# Engineering a nanobody against ribonuclease P protein component 2

The nanobody covered a surface formed by helices and a neighbouring strand edge on ribonuclease P protein component 2 from a Candidatus Aenigmatarchaeota archaeon. All structures and binding outcomes described here were predicted by computation, and none was measured.

Target sequence (possibly a single domain): MIQQEKLKILPPILREKERYISFRIISEETIVYSDLESSIWQTLLEFYGERGLSEMSMWLVKNLYNEVKKIGVIRCNNKSVSKVIAGLGLITRLGEGRVNFKIEKVSGTIRGLRL

Starting nanobody sequence: QVQLQQSGGGLVQAGGSLRLSCAASGRTESILLMGWFRQAPGKEREFVGGIIWNDGDTTYADSVRGRFTISRDDAKATVYLQMNSLKPEDTAVYYCATILLKRSSSGSILEQIWGQGTQVTVSS

Residues were numbered sequentially along each chain, without an antibody numbering scheme. The binder's CDR1 and CDR2 loops met the helical face around target Phe47, Tyr48, Lys83 and Ala86, while CDR3 ran past target Gly89 to the strand at Asn100 to Ile103. Each candidate carried one or more swaps in the binder and was compared with the parent sequence, meaning the best design up to that point.

1. When Ser106 in CDR3 was changed to Ile, predicted binding stayed about the same. The serine had hydrogen-bonded to target Lys102. Isoleucine has no hydroxyl, but it bonded to that lysine through its backbone, and binder Leu110 gained contact with target Ile103. The hydroxyl therefore seemed dispensable, and the parent sequence was kept.

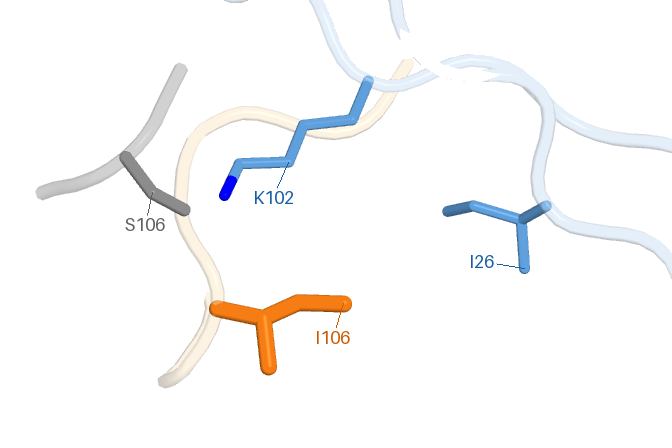
Ser106 to Ile near target Ile26 and Lys102, with the old side chain gray, the new one orange and target residues blue. These views use one predicted model apiece and draw its polar contacts as dashes; the text goes by what most predictions agree on, which may be fewer bonds.

2. For Leu110 to Phe in CDR3, predicted binding was lower. The leucine had rested against target Leu88 and Gly89 while its backbone hydrogen-bonded to Asn100 and Phe101, linking helix and strand. The candidate could not be docked reliably and was discarded. A rigid ring may have fitted this junction poorly.

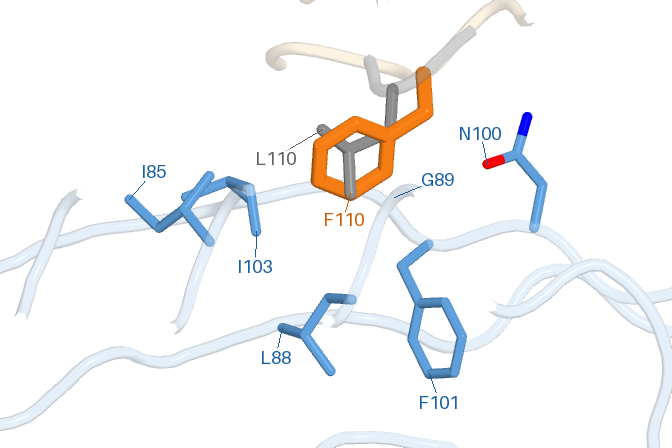
Leu110 to Phe among target Leu88, Gly89, Asn100 and Phe101.

3. Introduced into CDR3, Gly107 to Lys impaired predicted binding. The glycine had only grazed target Lys102 and Ile103, so lost contacts offered little explanation. With no dependable model of the new complex, restricted loop geometry or repulsion from Lys102 remained conjectures. Glycine was retained.

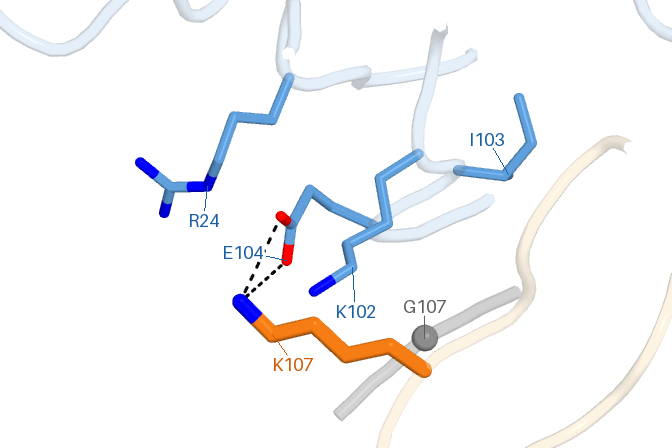
Gly107 to Lys beside target Arg24, Lys102, Ile103 and Glu104.

4. When Ile52 to Arg in CDR2 was combined with Leu110 to Val and Gln112 to Ala in CDR3, binding was expected to weaken greatly. Ile52 had lain against target Tyr48 and Lys83, and Gln112 had touched Thr92 and hydrogen-bonded to the Gly89 backbone. The swaps risked placing like charges together and shortened both CDR3 side chains. No convincing complex emerged, no single swap could be blamed, and all were dropped.

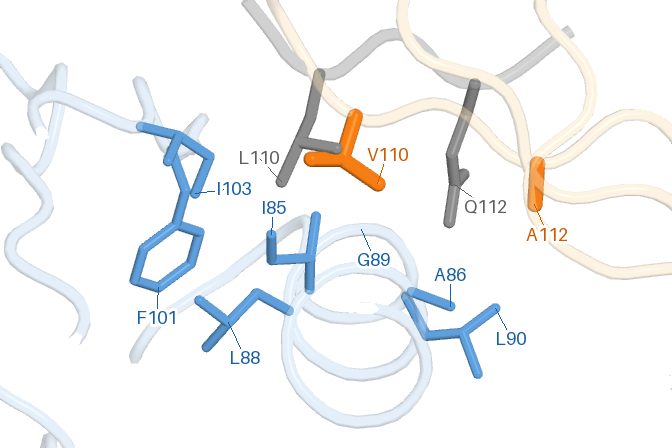
Leu110 to Val and Gln112 to Ala near target Leu88, Gly89 and Phe101.

5. For Ser106 to Asp, Ser108 to Thr and Leu110 to Tyr together, predicted binding was much lower. These CDR3 positions had all hydrogen-bonded to the target strand, Ser108 pairing backbone to backbone with Ile103. The candidate's placement was uncertain, and it was set aside. Another ring at 110 was a plausible cause, although the other swaps could have contributed.

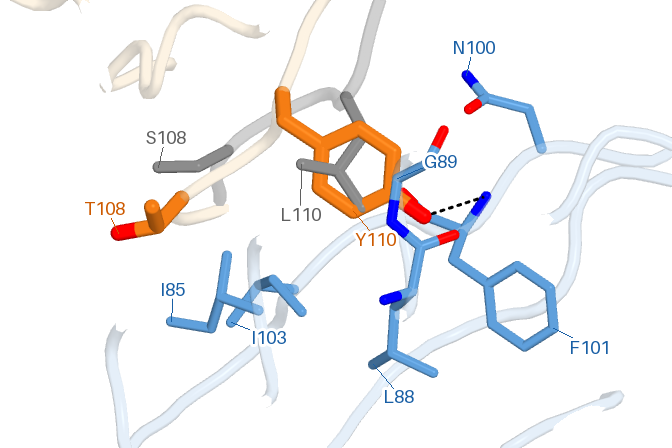
Leu110 to Tyr and Ser108 to Thr near target Leu88, Phe101 and Ile103.

6. Placed in CDR1, Leu33 to Ser severely impaired predicted binding. The leucine had covered target Phe47 and Ala86, and without it no trustworthy binding arrangement was found. A small polar side chain probably left this hydrophobic patch poorly filled, so leucine stayed.

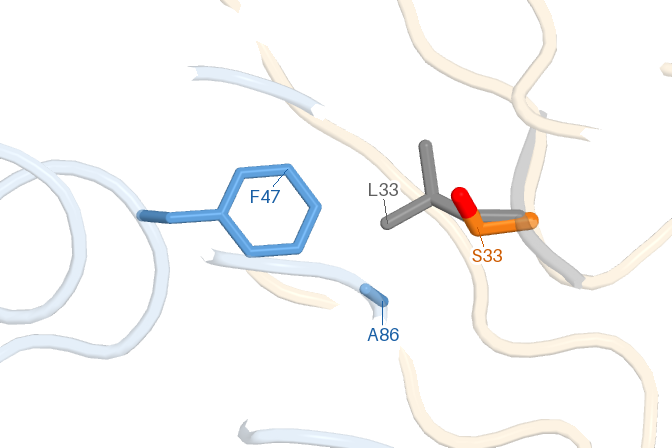
Leu33 to Ser opposite target Phe47 and Ala86.

7. When Ile52 to Lys was applied alone, binding was expected to weaken sharply. Isoleucine had offered a nonpolar surface to target Tyr48 and Lys83, whereas lysine would bring a positive charge toward another. The candidate had no reliable docking position and was discarded. Repulsion or the cost of burying a charge could explain this, and might also have affected the earlier arginine.

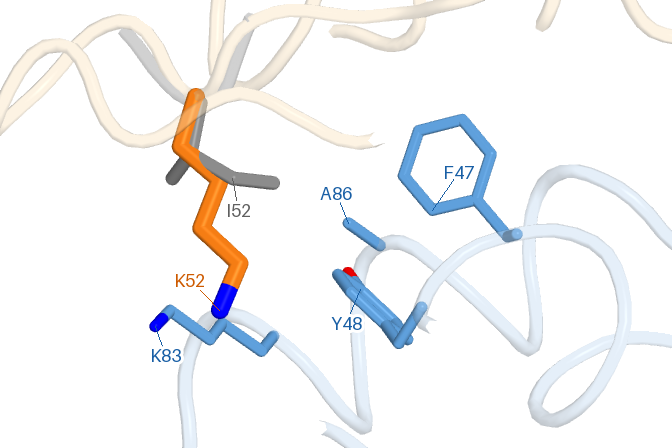
Ile52 to Lys near target Phe47, Tyr48, Lys83 and Ala86.

8. For Leu101 to Asn, Leu110 to Tyr and Gln112 to Phe, all in CDR3, predicted binding was far lower. Leu101 had made hydrophobic contact with target Ile85, for which asparagine is ill suited, and the other swaps set rings near target Gly89. No credible complex was available to separate these effects, and the parent sequence stood.

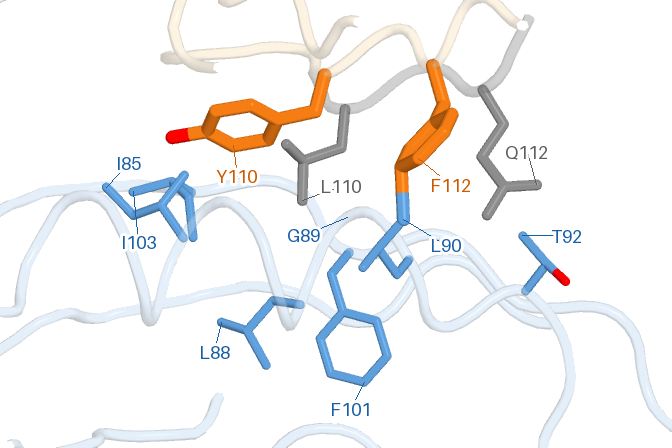
Leu110 to Tyr and Gln112 to Phe around target Leu88, Gly89, Leu90 and Thr92.

9. Introduced together, Leu33 to Ile in CDR1 and Ile99 to Pro and Ser108 to Asp in CDR3 greatly impaired predicted binding. Ile99 had leaned on target Gly89 and Leu90. Proline might have distorted the loop, altered branching at 33 might have fitted target Phe47 badly, or aspartate might have disturbed the strand pairing. The uncertain model left these possibilities open, and none of the swaps was kept.

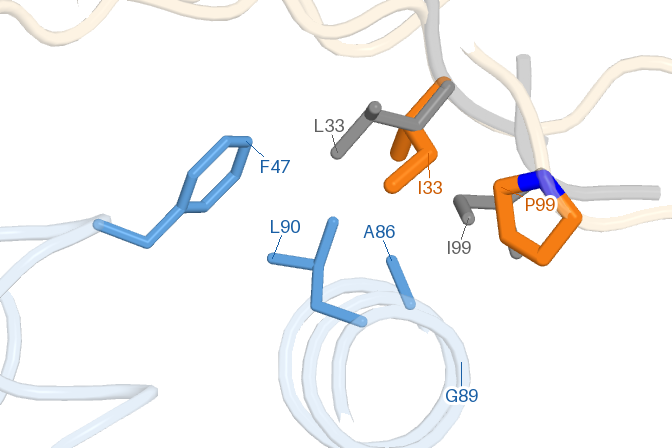
Leu33 to Ile and Ile99 to Pro facing target Phe47, Ala86, Gly89 and Leu90.

10. When Ile52 to Phe was applied, binding was expected to strengthen greatly. Phenylalanine met the same target residues, Tyr48 and Lys83, but its broad ring probably fitted better against the tyrosine and the lysine's hydrocarbon stem. Nearby, binder Phe37 gained contact with target Phe47, while binder Leu33 lost its packing against Ala86 and binder Thr59 lost its packing against Phe47. This candidate became the parent sequence.

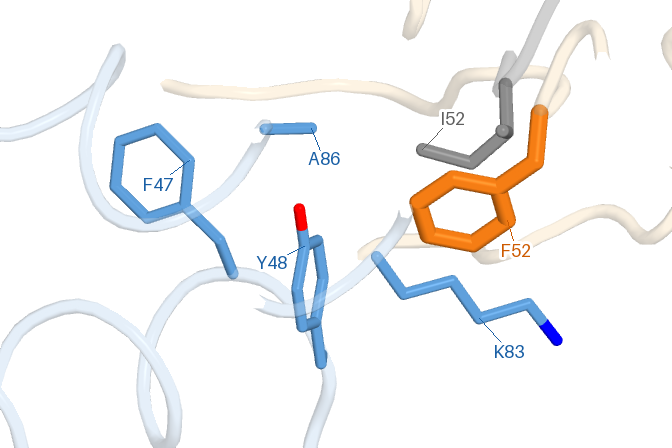
Ile52 to Phe among target Phe47, Tyr48, Lys83 and Ala86.

11. For Phe52 to Leu, predicted binding was much lower. Leucine still touched target Lys83 but no longer reached Tyr48. Binder Leu33 and Thr59 gained packing against target Phe47, while the contacts of binder Phe37 with Phe47, Thr59 with Tyr48 and Ile99 with Ala86 disappeared. Hydrophobicity alone seemed insufficient at 52, and phenylalanine remained.

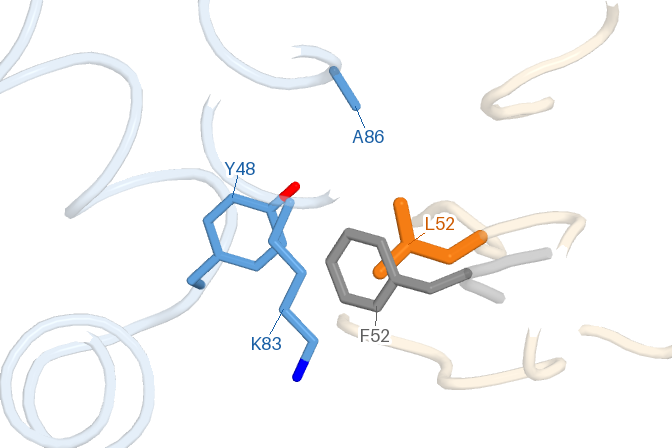
Phe52 to Leu beside target Tyr48, Lys83 and Ala86.

12. Introduced into CDR2, Thr59 to Asn improved predicted binding. Threonine had hydrogen-bonded to the backbone of target Phe47 and touched Tyr48. Asparagine bonded instead to the Glu46 backbone and lay against both aromatic residues, perhaps because its amide reached farther. Binder Leu33 regained target Phe47 and Ala86, and the binder's own Phe47 met target Glu46, although binder Leu32, Phe37 and Leu101 each lost some packing. The swap was carried forward.

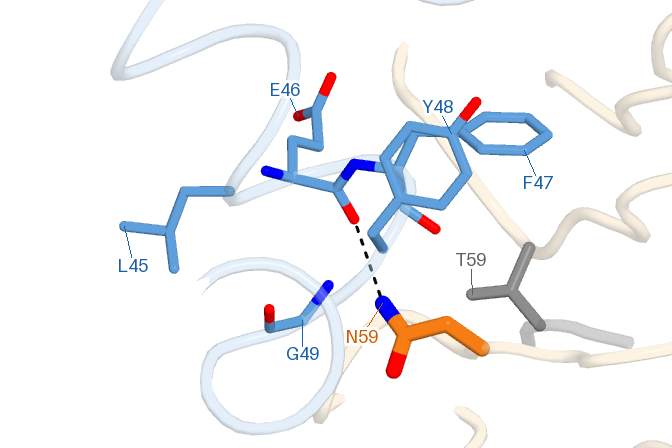
Thr59 to Asn alongside target Glu46, Phe47 and Tyr48.

13. When Gly50 to Asp and Asn59 to Trp in CDR2 were combined with Ser108 to Gln in CDR3, binding was expected to weaken greatly. Gly50 had only brushed target Phe47, so aspartate could have crowded a charge against that ring, while bulky tryptophan replaced the amide bonded to target Glu46. No dependable complex was obtained, the cause stayed unresolved, and the candidate was dropped.

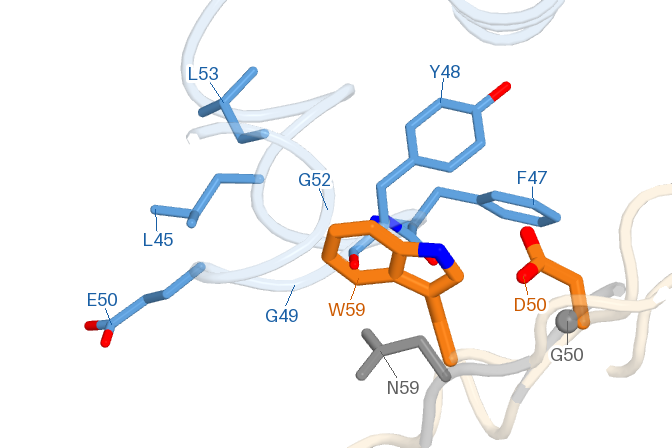
Asn59 to Trp and Gly50 to Asp near target Leu45, Phe47, Tyr48 and Gly49.

14. For Ile109 to Met in CDR3, predicted binding was essentially steady. In the current parent sequence, isoleucine rested on target Lys102, and methionine did the same. Either nonpolar side chain apparently served, and the swap was not adopted.

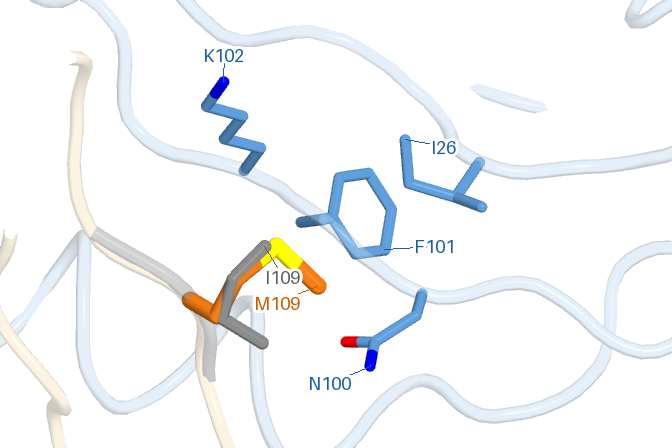
Ile109 to Met near target Ile26, Asn100, Phe101 and Lys102.

15. Introduced together, Leu32 to Met in CDR1 and Ile109 to Met and Gln112 to Ile in CDR3 improved predicted binding. Leu32 had touched target Ala86, whereas methionine also reached Ser82 and Ile85. Met109 now spread from target Lys102 to Ile26 and Asn100, while position 112 stayed at the fringe of the interface. The flexible methionines may have covered the surface more fully, but Met109 alone had made little difference and no single swap could be credited. All three entered the parent sequence.

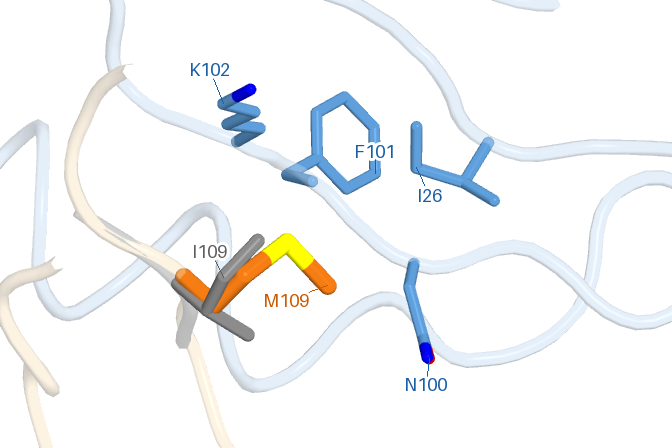
Ile109 to Met, one of this candidate's swaps, near target Ile26, Asn100 and Lys102.

16. When Asp55 in CDR2 was changed to Gln, binding was expected to weaken sharply. The aspartate had formed a salt bridge with target Lys83, which neutral glutamine cannot make, and the candidate could not be placed reliably. The charge therefore appeared important, and aspartate was retained.

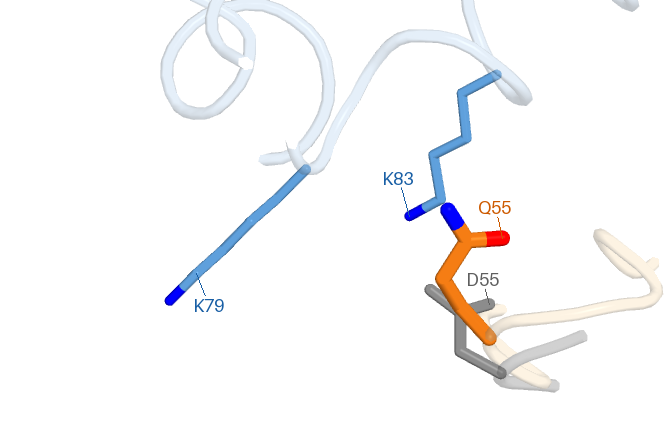
Asp55 to Gln near target Lys79 and Lys83.

Candidate 15 was the best design overall, with a confidently modelled interface and predicted binding far better than at the start. It carried Leu32 to Met, Ile52 to Phe, Thr59 to Asn, Ile109 to Met and Gln112 to Ile.

Final nanobody sequence: QVQLQQSGGGLVQAGGSLRLSCAASGRTESIMLMGWFRQAPGKEREFVGGIFWNDGDTNYADSVRGRFTISRDDAKATVYLQMNSLKPEDTAVYYCATILLKRSSSGSMLEIIWGQGTQVTVSS

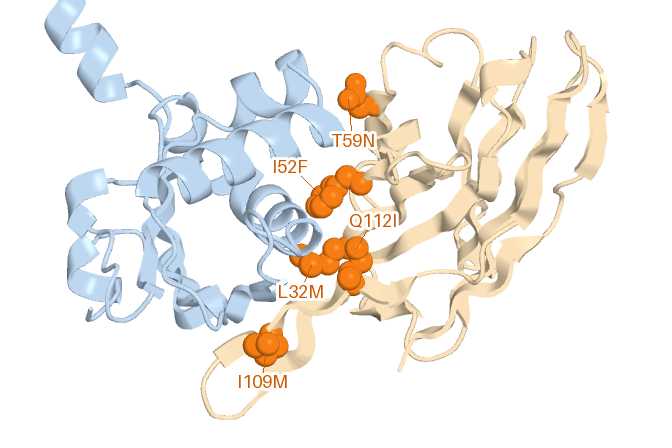
The final complex, with the target pale blue, the binder pale orange and side chains that differ from the start as orange spheres.

On the target's helical face, the predictions favored an aromatic ring at binder position 52 against Tyr48 and Lys83, a negative charge at 55 paired with Lys83, and asparagine at 59 bonded to the Glu46 backbone. Binder Asp57 also paired with Lys83, although it lay close to the like charge of target Glu55. Leucine at binder position 33 covered target Phe47, Ala86 and Leu90, with nonpolar residues at 32, 99 and 101 extending the coverage along that last helical stretch.

At the strand edge, the favored design kept backbone pairing from binder positions 108 and 110, with leucine at 110 between helix and strand and glycine at 107. Positions 106 and 109 tolerated the swaps tested singly. The predictions argued against a positive or aliphatic replacement for Phe52, a small polar residue at 33, lysine at 107, an aromatic ring at 110, and loss of the charge at 55.